Reading the interface between a minibinder and RimM

The binder covers a patch of strands and loops on ribosome maturation factor RimM from Weissella, where hydrophobic side chains lie among acidic ones. It is an 80-residue minibinder that meets this surface with its third and fourth helices. Every structure and effect described here is predicted, and none comes from a measurement.

Target sequence: MSLFKVGKIVNTHGIRGEVRVIPITDFPEERFQVGEQLVVDGKTPTTVTIKTVRPHKQFILLSFEDMQDINLVEQFKGHDLLVDETEVAELDSEDEYYYHDIVGLEVIDQATQASLGKVSEIMELPANDVWVVKKKGADDLLLPNIKQVVLAVDLDAGKVFVNQLEEI

Starting binder: GFKNLKEVREALASATPEEAIEVLEEAREQLRGMPGLARVVSFLIEKAKKRVREGTFTRKFRNWLIRMVTYVLPKEMPNN

The two are predicted to dock like this:
Amino acid sequence: MSLFKVGKIVNTHGIRGEVRVIPITDFPEERFQVGEQLVVDGKTPTTVTIKTVRPHKQFILLSFEDMQDINLVEQFKGHDLLVDETEVAELDSEDEYYYHDIVGLEVIDQATQASLGKVSEIMELPANDVWVVKKKGADDLLLPNIKQVVLAVDLDAGKVFVNQLEEI
Amino acid sequence: GFKNLKEVREALASATPEEAIEVLEEAREQLRGMPGLARVVSFLIEKAKKRVREGTFTRKFRNWLIRMVTYVLPKEMPNN
């Protein structure tokens, strides 16, 4: 089971089971859709299915199937919303990657074969995602996930091969 | 502010190192409703500030900045 944080429930909203969520992605409309299953963290994680989604200021208001009552959702206050990416292979397009599979990979400069560090984070952006690469003793490296930069991903070897833009 | 990506690219291409930071700061302000993009631009600003402090803001680094904005910013800039 591979659980990834996608938001944080910061409070309830009204008495009909809505919760205020701060999203952790820039594309909440793609992440938070009616019918999607999420997990609310805690000592006993709770699987919930989104019933309604609507924007509210800087929050997203979610409600959950069979939980349309404040008494059922009040316990979620302060907890994280997670998604189980273990069974998302059917969500893949040809170019889509499991982000949890990419974080932690060693980044190899294709031209020099030198290690540039490890992928520490992926920032989802409208045009292209940006991979943040960290190496002890070096400044962070930003790699746009485009075919001219990310040349090959070898999950079995735990490596990704890249061509840095500045080398041109 | 900038209307589109082309204007940002042209501003960066003609800017002094210090002006390039100002261009990026203006773009970041326009992106305040898109926190992920604003965060990437903040990374670019910090890298540029370091290069100015160290005297290593070269033509090669400027070209890197232009490529980064080309690949990550939207083609139409938000109208704020």

Each variant is made from the running best and compared with it, beginning with the starting binder. Edits always refer to binder residues.

What happens when R39Y puts an aromatic ring in place of a charge on helix 3? Predicted affinity stays about level, and the edit is not kept. R39 forms a salt bridge with target E121 and rests against target M123. Tyrosine retains only the M123 contact, and the bridge from binder K50 to target D139 also disappears, which suggests that neither charge pair is essential.

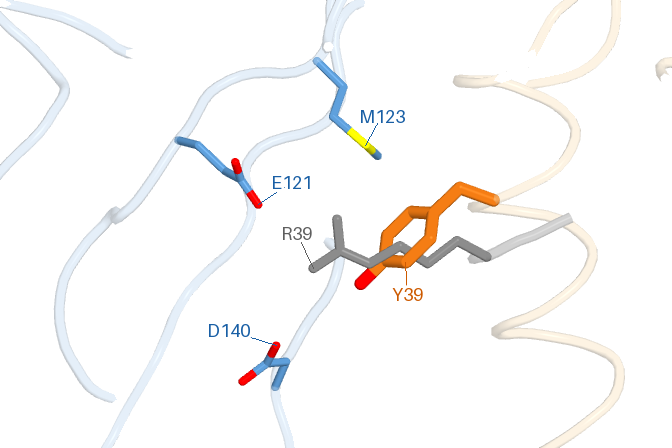
R39Y is shown beside target E121, M123 and D140, with the old side chain in gray, the new one in orange and target residues in blue. Dashes in these pictures mark polar contacts in a single prediction; a bond that most other predictions lack is treated as absent in the text.

How does Y71H, a smaller ring on helix 4, fare? It is predicted to be tolerated, without displacing the running best. Like tyrosine, histidine lies against target P144, I146 and L165. The hydrogen bond to target N128 also survives, as is reasonable for a bond made through the backbone.

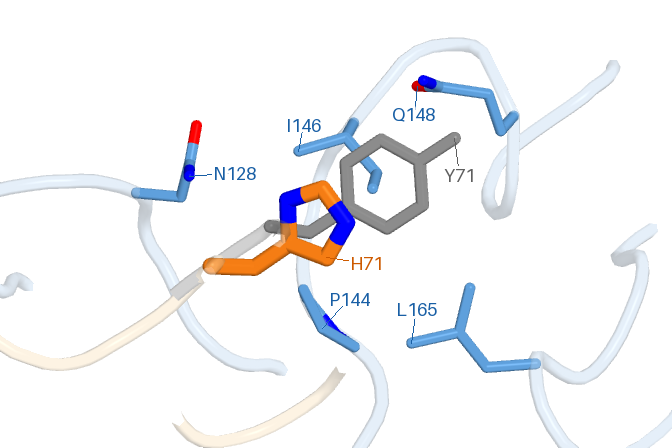
Y71H is shown with target N128, P144, I146, Q148 and L165.

Does removing a helix 3 charge through K50Q matter? Predicted affinity hardly moves, and K50 stays. Glutamine gives up the salt bridge to target D139 and finds no lasting contact in its place. Salt bridges open to water often contribute little, which may be the case here.

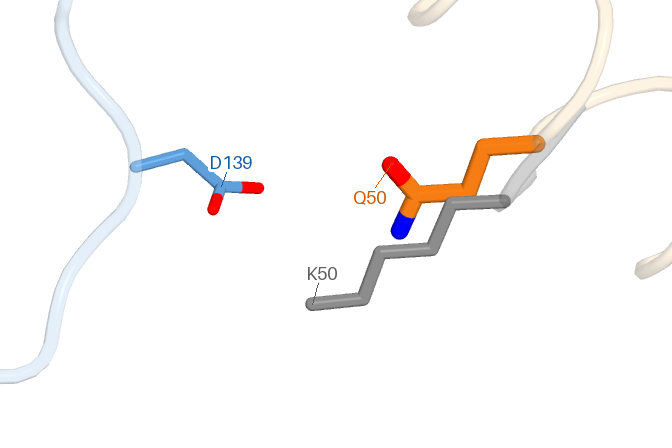
K50Q appears next to target D139.

What does R39M, with its flexible, uncharged side chain, do? Predicted affinity decreases, so the edit is dropped. Arginine reaches target E121 and M123, but the methionine variant cannot be placed reliably on the target. Losing the salt bridge is not a sufficient explanation, since tyrosine loses it too. Perhaps the flat, polar-ended groups of arginine and tyrosine supply something methionine lacks.

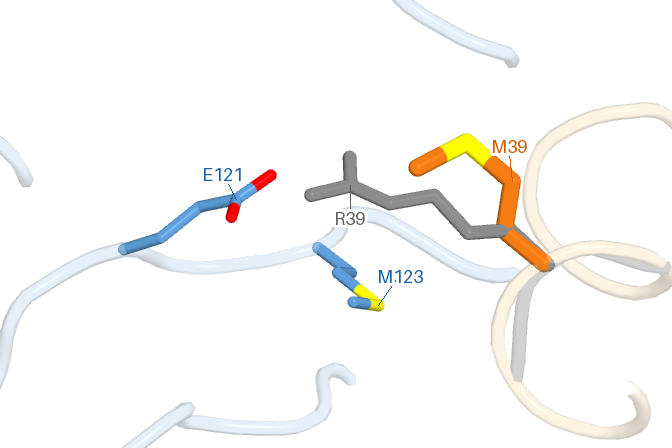
R39M is laid onto the earlier design's pose, near target E121 and M123.

Can helix 3 trade a ring for a short acid in F43D? The edit is predicted to be tolerated, though it is not adopted. F43 sits against target D140 and L142, while aspartate touches only L142, and binder P35 gains contact with target P23. These contacts do not explain why an acid near D140 costs so little.

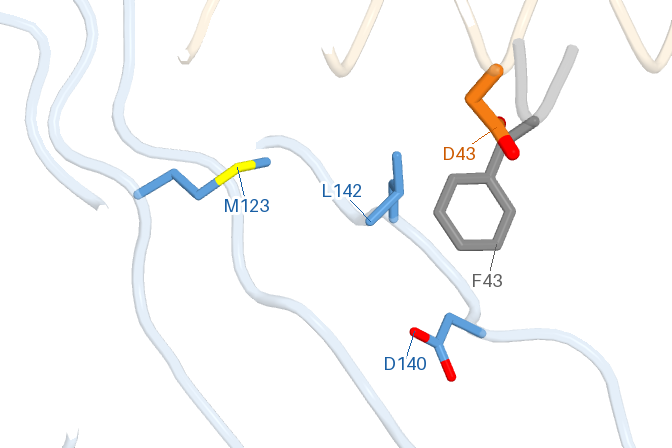
F43D is drawn with target M123, D140 and L142.

What follows from K50R, which exchanges one positive side chain for another? Predicted affinity is essentially unchanged, as is the running best. Arginine preserves the bridge to target D139. Elsewhere, binder R67 gains a hydrogen bond to the backbone of target E166 and binder M68 meets target L165, with no evident benefit.

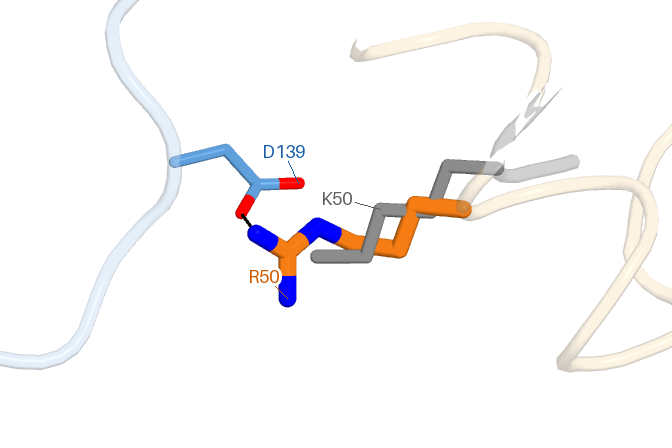
K50R is shown alongside target D139.

How does the binder respond when L73G removes a loop side chain? The edit is predicted to be damaging and is discarded. L73 only grazes target A127, and the variant has no dependable binding pose, so contacts do not account for the loss. Glycine may loosen the loop or remove support within the binder.

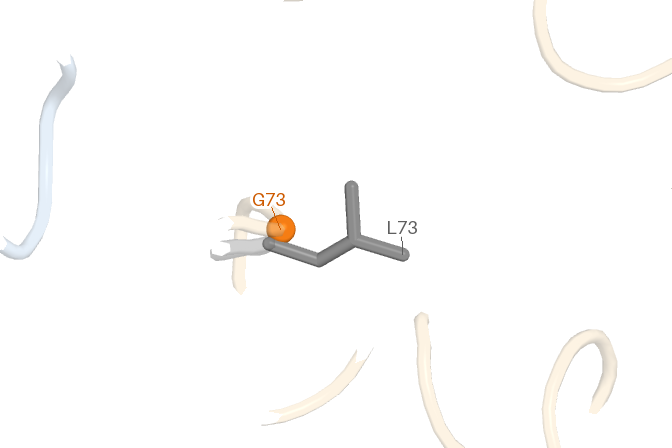
L73G is shown with no target residue close enough to be drawn.

What about P35Q on helix 3? Predicted affinity holds about steady, and proline remains. P35 just brushes target D26, and glutamine makes no persistent target contact, so this side chain probably contributes little to the interface.

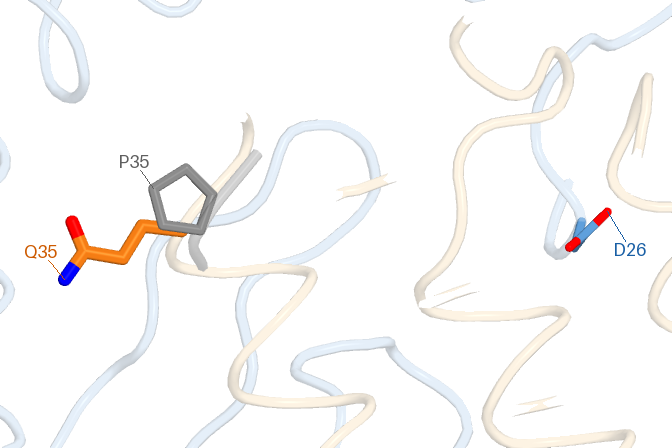
P35Q appears with target D26.

What is the effect of L37K, which adds a charge to helix 3? Predicted affinity decreases, and leucine is retained. L37 nestles against target L125 and P126, whereas the lysine variant has no trustworthy placement. A likely reason is that these nonpolar partners cannot compensate a charged group for the water it sheds.

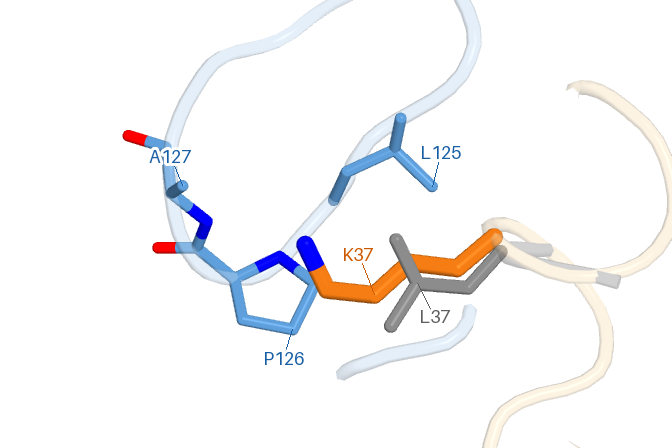
L37K is overlaid on the earlier design's pose, beside target L125, P126 and A127.

Does shortening a helix 4 side chain with M68V make a difference? It is predicted to be damaging and is not carried forward. M68 lies against target L142 and P144, while the variant's binding geometry is uncertain. Valine is also hydrophobic, but it may be too short to reach them, and its branched shape is less suited to a helix.

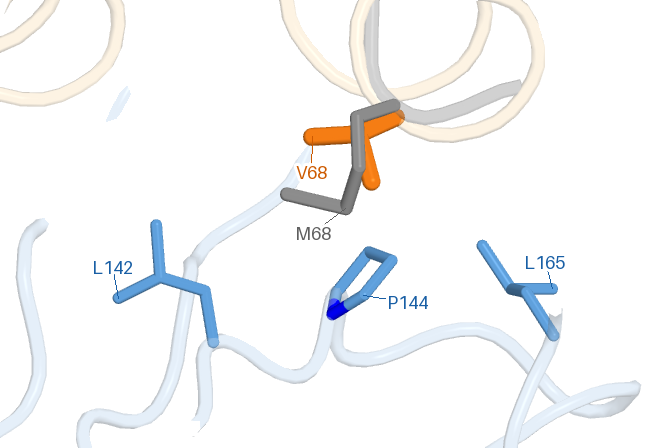
M68V is placed on the earlier design's pose, with target L142, P144 and L165.

How does K60R on helix 4 compare? Predicted affinity is much the same, so lysine stays. K60 has only a glancing contact with target E166, while arginine forms a salt bridge with it and leans on target I168. Added contacts in a model need not bring a net gain.

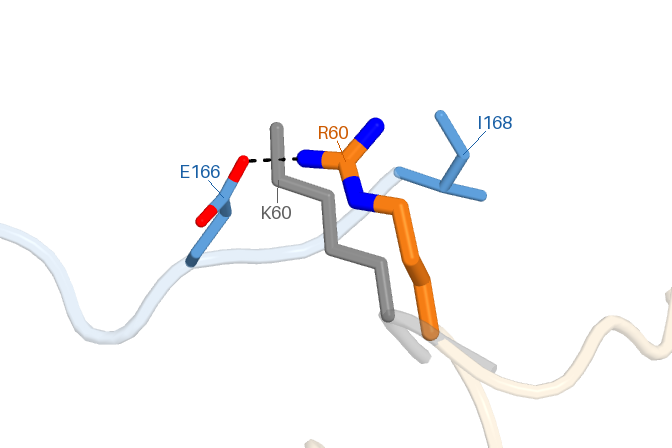
K60R is drawn beside target E166 and I168.

What comes of adding a hydroxyl next door with F61Y? The edit is predicted to be tolerated, and the running best stands. The ring exchanges a faint contact with target E166 for an equally faint one with I168, and binder P35 meets target P23. Either ring seems peripheral in this design.

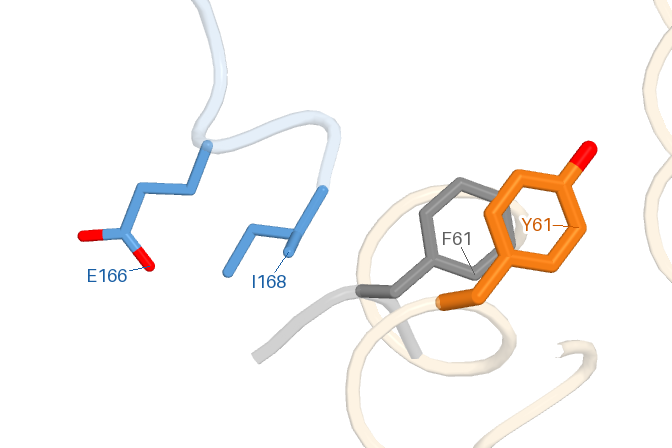
F61Y is shown near target E166 and I168.

What if R67I places a branched hydrophobic residue on helix 4? Predicted affinity shows no clear change, and the edit is left behind. Isoleucine keeps arginine's packing against target L165 but cannot form its hydrogen bond to that residue's backbone. The bond therefore appears dispensable.

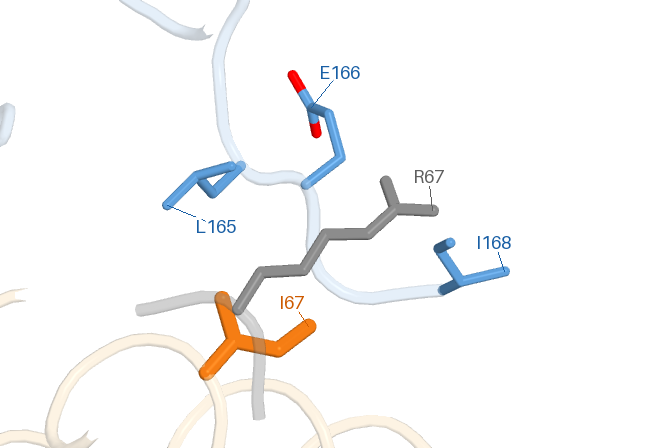
R67I appears with target L165, E166 and I168.

How does the larger side chain of V40F fare on helix 3? Predicted affinity increases, and this variant becomes the running best. Valine touches only target L125, while phenylalanine also reaches V130 and L142. The ring probably fills space over this hydrophobic patch that valine leaves open, shielding more of it from water.

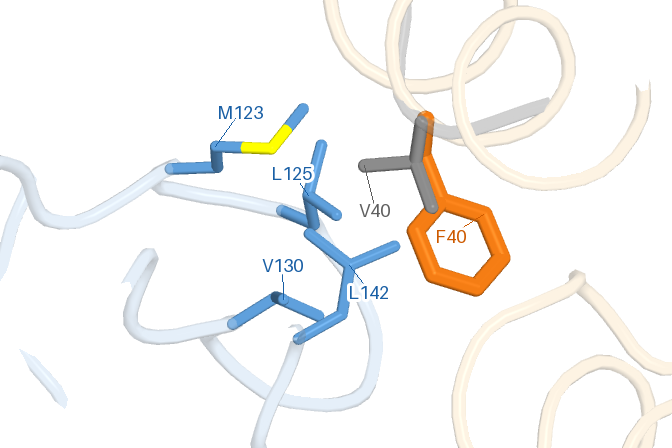
V40F is shown among target M123, L125, V130 and L142.

With F40 in place, what does K47Y do farther along the helix? It is predicted to be strongly advantageous and joins V40F in the running best. Like lysine, tyrosine hydrogen-bonds to the backbone of target D140, but its ring also presses against target L142. Binder R51 gains a salt bridge with target E167, which binder K60 now touches as well. Combining a polar bond with nonpolar packing plausibly suits this spot, though the new E167 contacts may share in the gain.

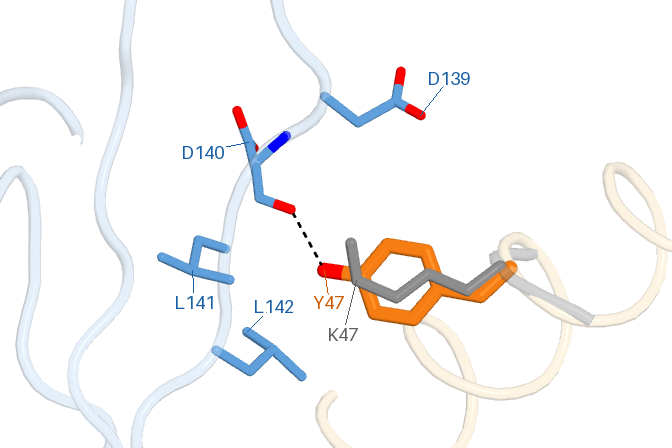
K47Y is drawn with target D139, D140, L141 and L142.

What happens when F43M replaces the ring between binder F40 and Y47? Predicted affinity decreases sharply, so F43 is kept. Phenylalanine now contacts target M123, D140 and L142, and methionine loses D140. Also lost are the bridge from binder R51 to target E167 and the packing of binder K60 and F61 against target I168 and E167, respectively. Since F43D is tolerated in the starting binder, the ring is not always required. It may matter once F40 and Y47 flank it, but the variants differ in both substitution and background, so this remains an inference.

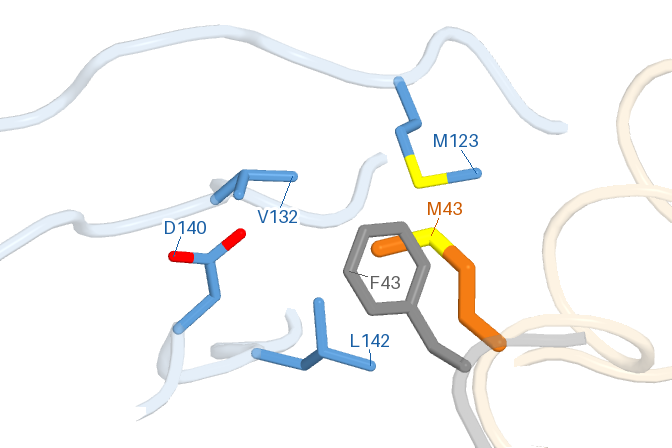
F43M appears beside target M123, V132, D140 and L142.

Does the extra carbon of V72I on helix 4 change anything? The edit is predicted to be tolerated, with no clear gain, and valine stays. Isoleucine keeps the contact with target V130 and adds one with N128, suggesting that there is room here for a little more bulk.

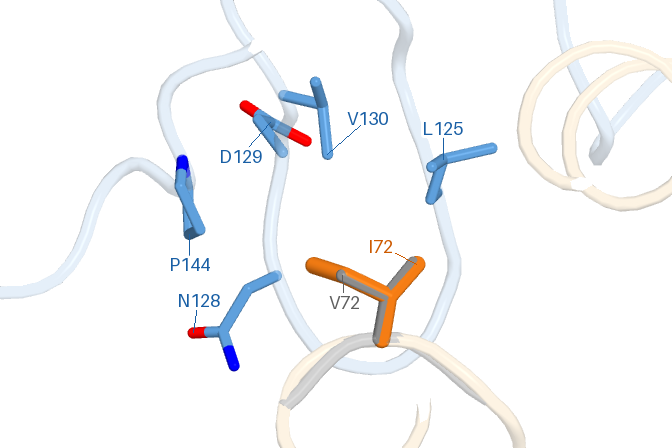
V72I is shown with the old binder laid onto the new pose, near target L125, N128, D129, V130 and P144.

The best design overall carries V40F and K47Y, and its predicted affinity is far higher than that of the starting binder, with a confidently modelled interface.

Final binder: GFKNLKEVREALASATPEEAIEVLEEAREQLRGMPGLARFVSFLIEYAKKRVREGTFTRKFRNWLIRMVTYVLPKEMPNN

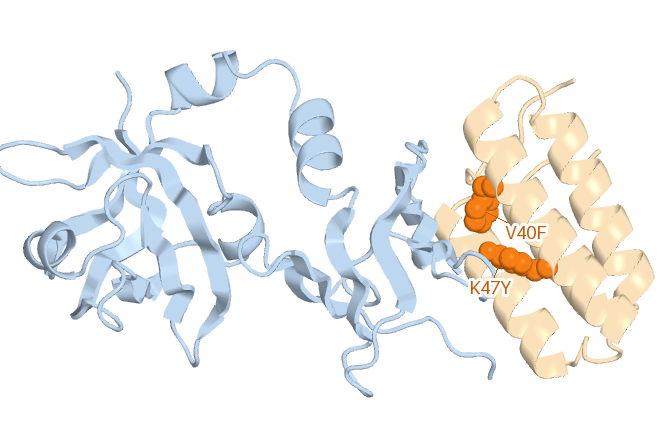
The whole final complex is shown with the target in pale blue, the binder in pale orange and the side chains changed by V40F and K47Y as orange spheres.

The predictions favor a binder that covers the hydrophobic surface around target L125, V130 and L142 with large side chains. On binder helix 3, that means nonpolar L37, aromatic F40, and Y47 to combine packing with a hydrogen bond to the target backbone, with F43 retained between those rings. On helix 4, they favor the long nonpolar reach of M68 toward target L142 and P144, while position 71 accepts tyrosine or histidine.

Changes to polar contacts at binder positions 50, 60 and 67 make little predicted difference in the starting design, and position 39 accepts arginine or tyrosine. The predictions argue against lysine at 37, methionine at 39, valine at 68, glycine at loop position 73, and methionine at 43 when F40 and Y47 are present.